Shaping a nanobody against an Imm42 family immunity protein

The target is an Imm42 family immunity protein from Pseudomonadota: MIIGDTSKIAVQLEYIIDLLSPSGMFNFIIDEELIPGKGTVTDLYTVITFLKTSLIEGKQRLKVNLITDIGNIPLSNLDFSDGGHESLIYLDLGELANRGQVFYLGFDGEEERLIFSLDNEETYQEKRYPRGTIEQLINSLPEPSNLRIIRKNQMITTTDVVY

The starting nanobody, numbered sequentially rather than by an antibody scheme, is: QVQLVESGGGVVQPGRSLRLSCAASGSFFFDNNNGWYRQAPGKQRELVASIRGLEEITNYADSVKGRFTISRDNSKNTMYLQMNSLKPEDTAVYYCYAVYTELESDDGPPASFYWGQGTQVTVSS

The two are predicted to dock like this:
């Protein structure tokens, strides 16, 4: 299934029934690329849970501690050596981060800054979206407890959401 | 209701070893997706190690590869993290987590997610 807007940012997710665990594919779709792509299989349940939780906790940390938004500080001026900049929310992708897929969210007025590395934080890139884009995408991901695999005639037919 | 309780933390010198345990209450089995997170003060949570499914596929953070080993012993309803060659950078609160699935069905069983309360590991001279 695909969640979000493929012309901006979306998520592809799919449970794989042939695995004896709740494993599957979680890919961001950014600029028509699947990230991590390459048929990468991960713990889909924990990736969604950690991603949603990290967003909530990150927003709370910024609010409670009165941390100033990152604003328009250039990517080249950011220091990631201590697990990211204090004005950024770490988007926890669990096992995908251990495979070098590291994502942060920051705010600049009416924009969100998605800052990410695909090479274990050796290099960083950025995409900017209208404020609320990334937050709404993450919040719209199905709750892991509501994911189901639909079977017909002992064949896997699709991944679906049961409410 | 399942509770996860970590133990085995403490204060040790660099180069020493600790074994963390994550004990589950009741008739729980560590047969799904399980793992260990850590968080140091003022830092983000880091997935340290995970073990996935009946195949027991393991994953480790690069910072702990070759030093840490995750394992499970379902005869004791316990998951372990063996931590060797400890460094000051390993100082954190360590949390276990587990995904638990009670029943298999044609539509896929519902899953529950559990966290432990954490155990402190401090590596200093």
């Amino acid at each position: 299934m695909i969640i979000g807007d493929t012309s901006k940012i979306a998520v592809q997710l799919e449970y794989i029934i042939d695995l004896l665990s709740p494993s599957g594919m979680f890919n961001f779709i950014i600029d028509e690329e699947l990230i991590p792509g390459k048929g990468t299989v991960t713990d889909l349940y924990t990736v969604i849970t950690f991603l949603k939780t990290s967003l909530i906790e990150g927003k709370q940390r910024l609010k409670v501690n009165l941390i100033t938004d990152i604003g328009n500080i250039p990517l080249s001026n950011l220091d990631f050596s201590d697990g990211g900049h204090e004005s950024l929310i770490y988007l926890d992708l669990g096992e995908l981060a251990n495979r070098g897929q590291v994502f942060y969210l920051g705010f600049d007025g009416e924009e969100e800054r998605l800052i990410f590395s695909l090479d274990n934080e050796e290099t960083y890139q950025e995409k900017r979206y209208p404020r609320g884009t990334i937050e709404q995408l993450i919040n719209s991901l199905p709750e892991p407890s509501n994911l189901r695999i639909i079977r017909k005639n002992q064949m896997i037919t699709t991944t679906d959401v049961v409410y | 209701q399942v509770q996860l309780v970590e133990s085995g933390g403490g204060v040790v010198q660099p180069g020493r070893s600790l074994r963390l345990s994550c004990a589950a209450s009741g008739s729980f089995f560590f047969d799904n997706n399980n793992g260990w997170y850590r968080q140091a003060p003022g830092k983000q949570r880091e997935l340290v190690a995970s073990i996935r499914g009946l195949e027991e596929i393991t994953n480790y953070a690069d910072s702990v590869k070759g030093r840490f080993t995750i394992s499970r012993d379902n005869s004791k309803n316990t998951m372990y993290l063996q931590m060797n060659s400890l460094k000051p950078e390993d100082t954190a609160v360590y949390y276990c987590y587990a995904v638990y699935t009670e029943l298999e069905s044609d539509d896929g069983p519902p899953a529950s997610f559990y966290w432990g309360q954490g155990t402190q590991v401090t590596v200093s001279s």

Every structure and change in binding described here is a computed prediction, unconfirmed by measurement.

Does V99Y, in the binder's CDR3, favour or disfavour binding? It is predicted to favour it. Valine lies against the target's Y45, while tyrosine reaches both Y45 and T46, so the larger ring probably covers this helix better. The binder's N33 also gains contacts with the target's T46 and E95, though its F113 slips off Y45 and T46. This becomes the best design so far.

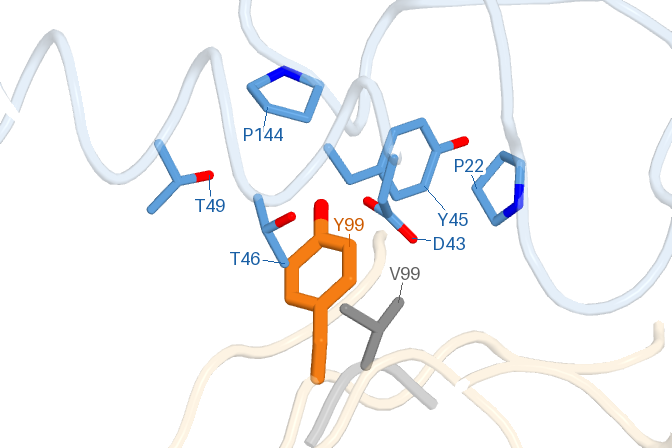
V99Y near the target's Y45, T46 and T49, with the old side chain gray, the new one orange and target residues blue. Throughout, dashed lines are the polar contacts of just the one model drawn; only those that persist from model to model count as bonds in the text.

With D31W/G53K/E55K/D106N, would the binder hold on more firmly? No, far less firmly in the prediction, which finds no reliable placement for it. Before the swaps, the binder's D31 and G53 graze the target's L20 and S21, and D106 hydrogen-bonds to the backbone of the target's R148. E55K looks helpful on paper, removing a negative charge near the target's D18, but any benefit is hidden among four changes. None is kept.

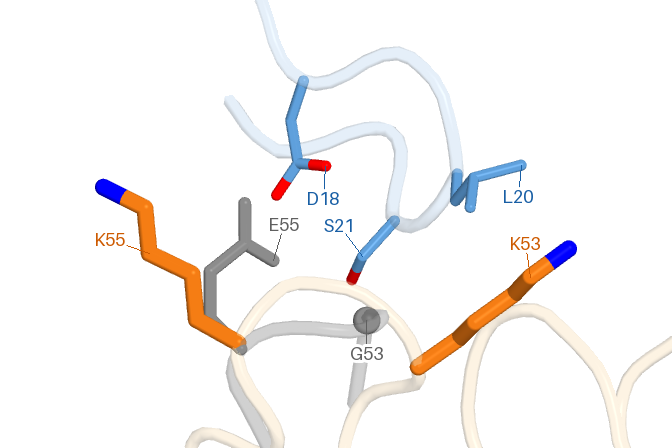
E55K and G53K laid onto the earlier pose, near the target's D18, L20 and S21.

Does F30I/P110G/A111G improve affinity? No, predicted affinity drops sharply, and the variant is dropped. Position 30 in CDR1 stays clear of the target either way. In CDR3, P110 rests on the target's S145 and A111 on its Y45, and the glycines keep neither contact. Adjacent glycines may also loosen the loop, although the swaps cannot be judged separately.

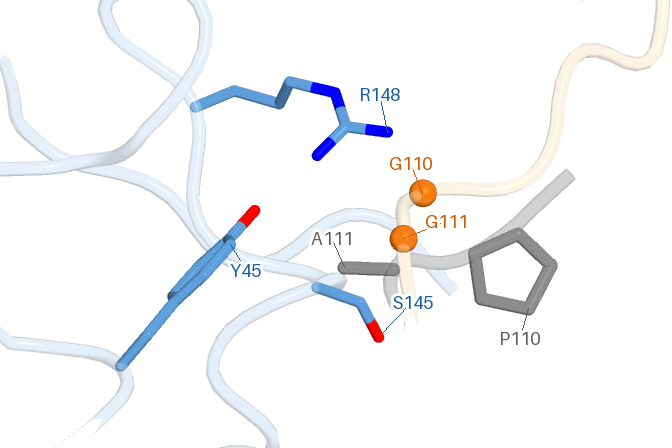
A111G and P110G near the target's Y45, S145 and R148.

Does the N32H variant gain or lose affinity? Neither, according to the prediction. This CDR1 asparagine sits against the target's P22, whereas histidine leans on L20 and hydrogen-bonds to its backbone. That looks like an even trade along one target loop, and the best design so far is unchanged.

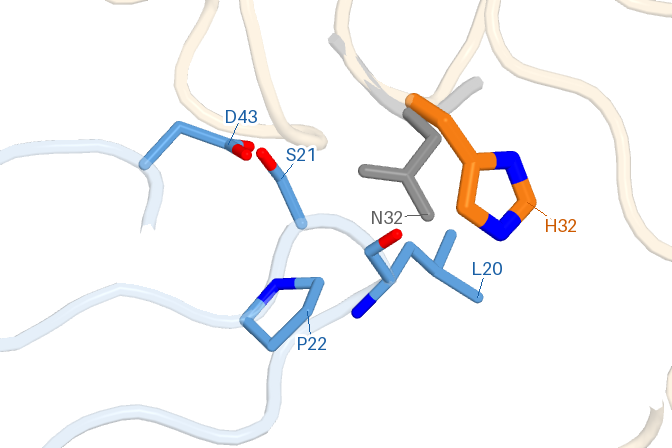
N32H beside the target's L20, S21 and P22.

What does R52F/L54N/L103Q do for binding? It is predicted to disfavour it heavily, leaving no dependable pose, and is discarded. In CDR2, R52 had been hydrogen-bonding to the target's S23 and forming a salt bridge with its E95, neither of which phenylalanine can do. The two leucines had met the target's L20, L103 only faintly. Losing the arginine is a plausible cause, but it is not tested alone.

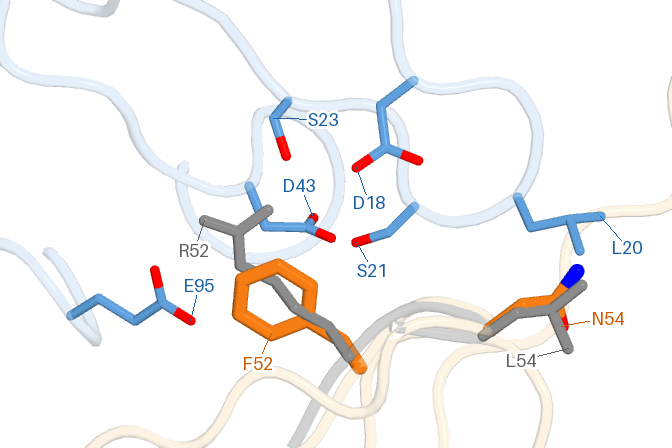
R52F and L54N laid onto the earlier pose, near the target's L20, S23, D43 and E95.

Would N59Y, in CDR2, give a firmer hold? No, the modelled hold is much weaker. Tyrosine still touches the target's E95 and N98, but lacks asparagine's hydrogen bond to N98. Nearby, the binder's L47 loses its backbone bond to N98, and its N33 and S50 lose their bonds to E95. The ring seems too bulky for this polar network, and contacts gained elsewhere do not compensate. N59 stays.

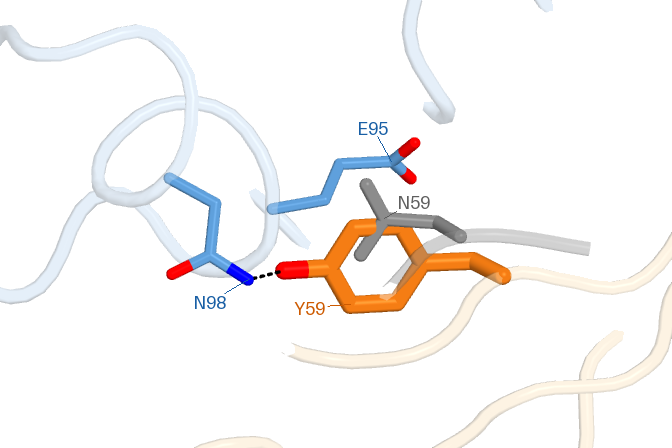
N59Y beside the target's E95 and N98.

Is affinity any better with N32H/N33S/G53D/F113L? Yes, predicted affinity improves, and all four swaps carry forward. The binder's S33 hydrogen-bonds to the target's D43, replacing asparagine's contacts with D43, T46 and E95. Where glycine hardly reached, D53 hydrogen-bonds to the target's L20 backbone and S21. H32 moves from the target's P22 to L20, and L113 keeps its F50 but gives up T49. Since N32H alone was neutral, the gain probably involves the other swaps.

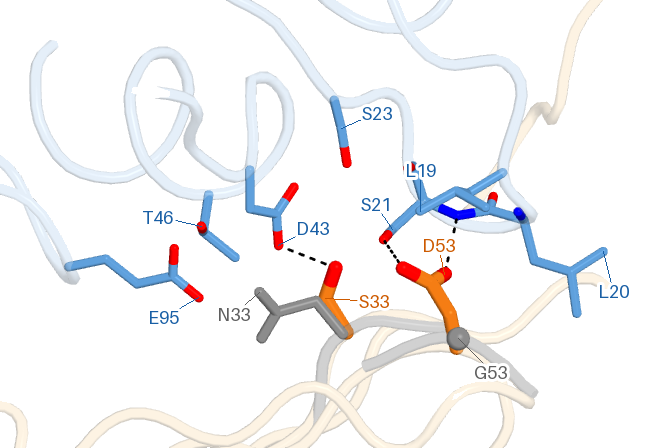
N33S and G53D near the target's L20, S21, D43 and E95.

Does S112H gain or lose affinity against the best design so far? The prediction shows neither. Serine and histidine alike make no lasting contact from this CDR3 position, which probably explains the indifference. The binder's R52 picks up the target's S21 without evident benefit, and the swap is left behind.

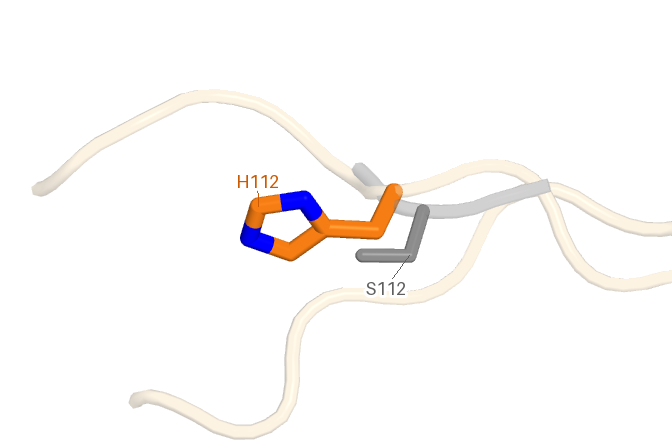
S112H, with no target residue close enough to be drawn.

Does D53G/Y100I/D107E favour or disfavour binding? It favours predicted binding and becomes the best design so far. In CDR3, D107 only brushed the target's R148, while E107 makes a backbone hydrogen bond with it, and position 100 touches nothing consistently before or after. Restoring G53 surrenders all the aspartate's bonds to the target's L20 and S21, and the binder's D31 and H32 lose L20 too. The contacts do not readily explain the gain, but those bonds are evidently dispensable.

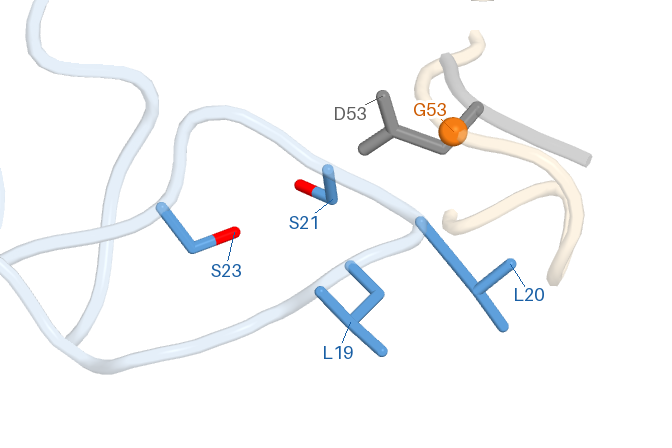
D53G beside the target's L19, L20 and S21.

Would the binder grip more firmly with S33D/S50K/Y99M/P110L? No, the computed grip is far weaker and the pose shifts. The binder's K50 turns a hydrogen bond with the target's E95 into a salt bridge, but D33 puts a negative charge beside the target's D43, serine's former partner. M99 keeps only the target's Y45, losing tyrosine's T46 contact and T49 hydrogen bond, and L110 leaves its S145. Framework links to the target's D92 and E57 also break. With so many possible causes, no one swap takes the blame, and none is kept.

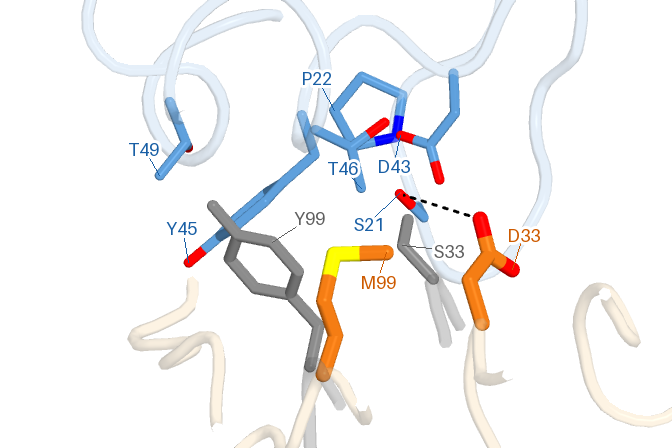
Y99M and S33D near the target's D43, Y45, T46 and T49.

Does affinity rise with D31I/Y99T/P110T? No, it is predicted to fall, so the variant is set aside. The binder's I31 loses a faint contact with the target's L20, and T110 loses its S145. T99, like valine and methionine before it, reaches the target's Y45 but not T46 or T49. This fits a need for tyrosine's ring and hydroxyl, though the other swaps may contribute.

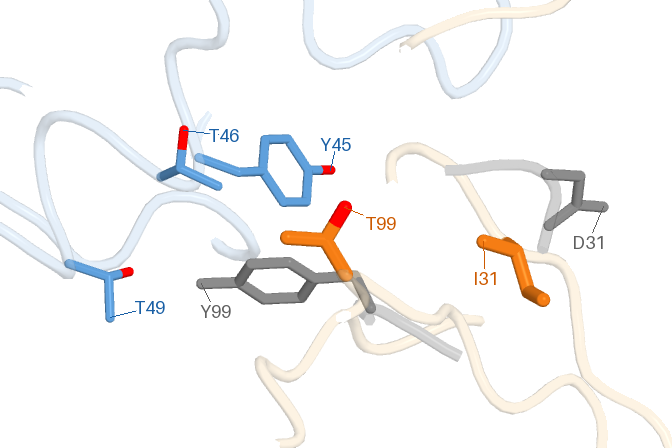
Y99T and D31I, with the target's Y45, T46 and T49.

Is Y97M, at the base of CDR3, a gain or a loss? It is a large predicted loss. Methionine touches the same target residues as tyrosine, T46 and F50, so the partners alone do not explain it. However, the binder's Y37 no longer lies against the target's D92, nor its L47 against N98. Those same contacts can fluctuate, so the likelier inference is that a flat, rigid ring fits here better than a flexible chain. Y97 stays.

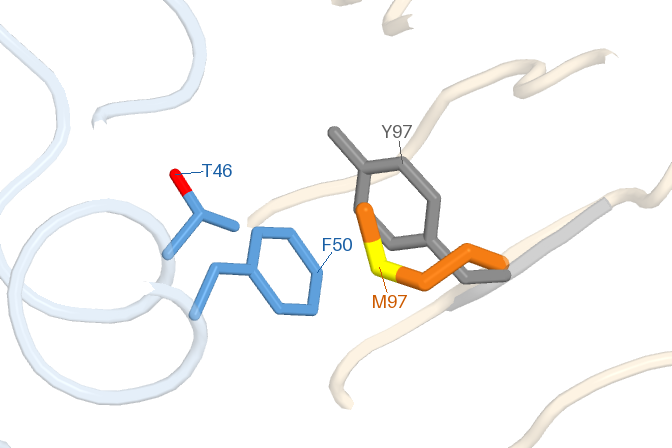
Y97M against the target's T46 and F50.

How does R52T/G53P/E55H/Y99N affect binding? It strongly disfavours it in the prediction, which cannot settle on a pose. Threonine cannot reproduce R52's salt bridge to the target's E95 and is probably too short to span its S23, T42 and D43. Asparagine lacks the ring that Y99 lays over the target's Y45 and T46. G53 and E55 had no regular partners, though proline could distort CDR2. These causes cannot be separated, and nothing carries forward.

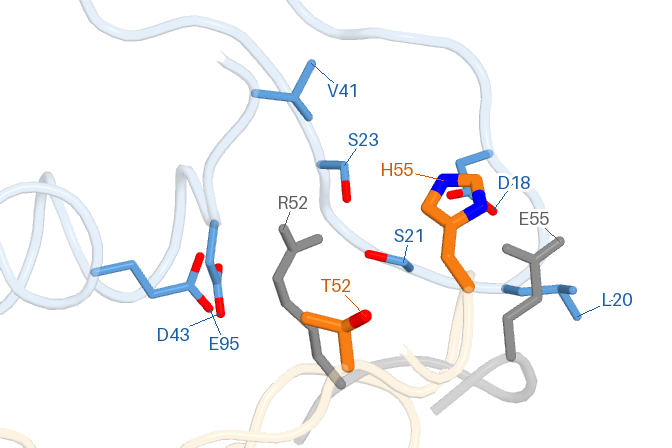
R52T and E55H laid onto the earlier pose, near the target's D18, S23, D43 and E95.

Would S50T/E107T/L113I tighten the hold? No, the expected hold is about as firm as before. The binder's T50 retains a hydroxyl and the hydrogen bond to the target's E95, while I113 sits against the target's F50, which leucine now only skims. T107 loses the bond to the target's R148, suggesting that it is either minor or offset here. The best design so far stands.

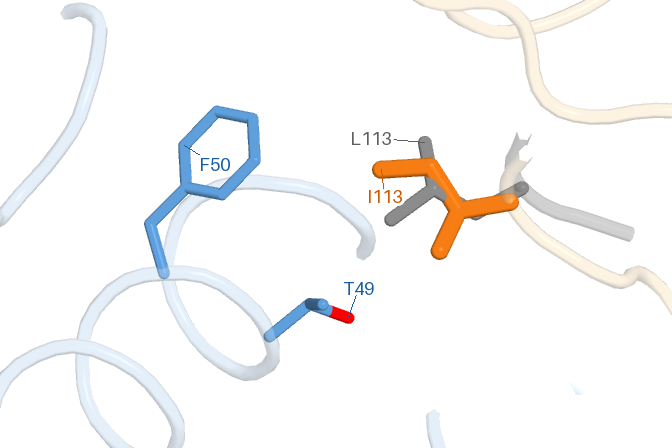
L113I beside the target's T49 and F50.

Does S33R/L54G/I57V/P109I improve affinity? No, computed affinity drops steeply, and the variant is discarded. The binder's R33 spreads over the target's P22, D43 and Y45, but loses serine's hydrogen bond and forms no salt bridge with D43 despite the opposite charge. G54 and V57 give up slight contacts with the target's L20 and S23, and position 109 stays out of contact. The binder's Y97 also leaves the target's T46. Crowding by arginine is one possibility, and altered loop shapes another.

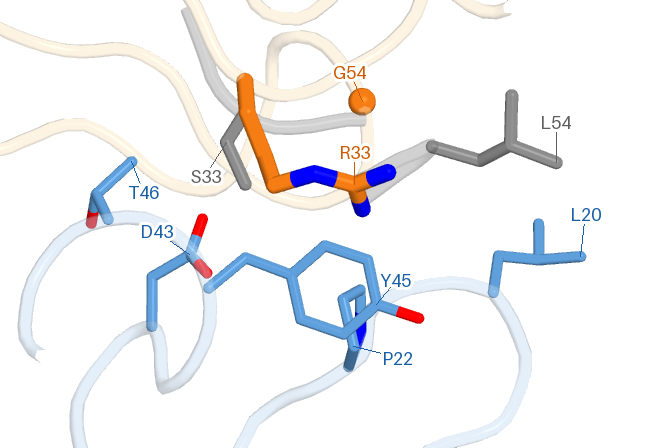
S33R and L54G near the target's L20, P22, D43 and Y45.

Does L113P gain or lose affinity? Neither, by prediction, so leucine remains. Proline settles against the target's F50 more consistently than leucine, while the binder's Y99 loses the target's T46. This CDR3 position seems to accept several nonpolar shapes.

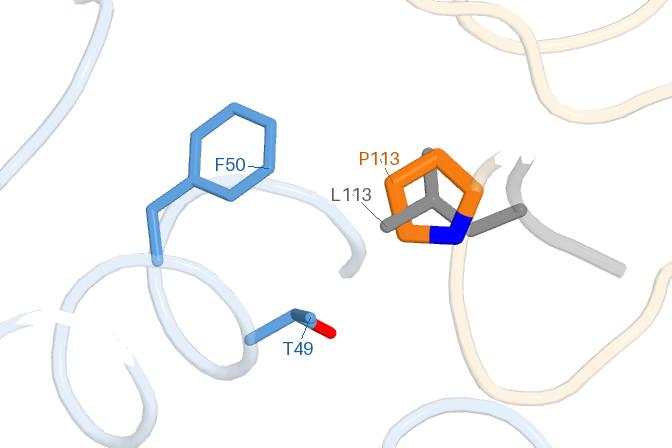
L113P beside the target's T49 and F50.

The best design overall is the one reached with D53G/Y100I/D107E. It differs from the start by N32H/N33S/V99Y/Y100I/D107E/F113L, and is predicted to bind far better, with a confidently modelled interface.

Its sequence is: QVQLVESGGGVVQPGRSLRLSCAASGSFFFDHSNGWYRQAPGKQRELVASIRGLEEITNYADSVKGRFTISRDNSKNTMYLQMNSLKPEDTAVYYCYAYITELESDEGPPASLYWGQGTQVTVSS

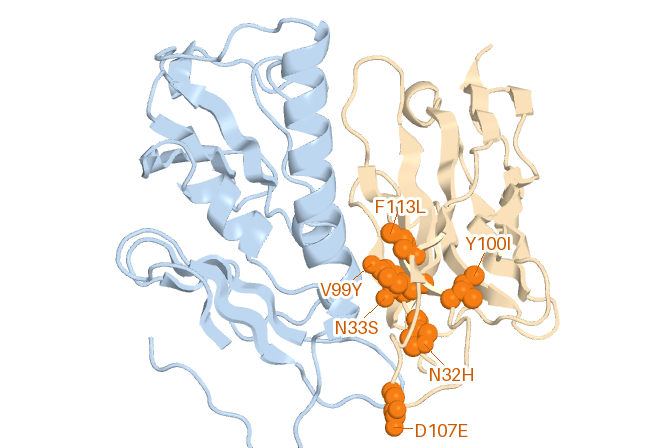
The final complex, with the target pale blue, the binder pale orange and side chains that differ from the start as orange spheres.

The predictions favour aromatic cover for the target helix bearing Y45, T46, T49 and F50. Tyrosines at binder positions 97 and 99 have the clearest support, each from a single swap. The framework's Y37 and W115 also meet the target's F50, while binder position 113 tolerates leucine, isoleucine or proline.

Around the target's D43, E95 and N98, the predictions favour well-fitted polar groups: a small hydrogen-bonding residue such as serine at binder position 33, serine or threonine at 50, arginine at 52 and asparagine at 59. The framework adds Q44 against the target's G83 and Y90, R45 paired with its E57 and D92, and L47 along its G94, E95 and N98, though these binder positions were never varied.

The swaps to avoid, on these predictions, are a bulky ring at binder position 59 and loss of the tyrosine at 97 or 99. Replacing R52 or P110, or putting a charge at 33, also looks risky, although that evidence comes only from combined swaps. Extra hydrogen bonds to the target's L20 and S21 appear optional.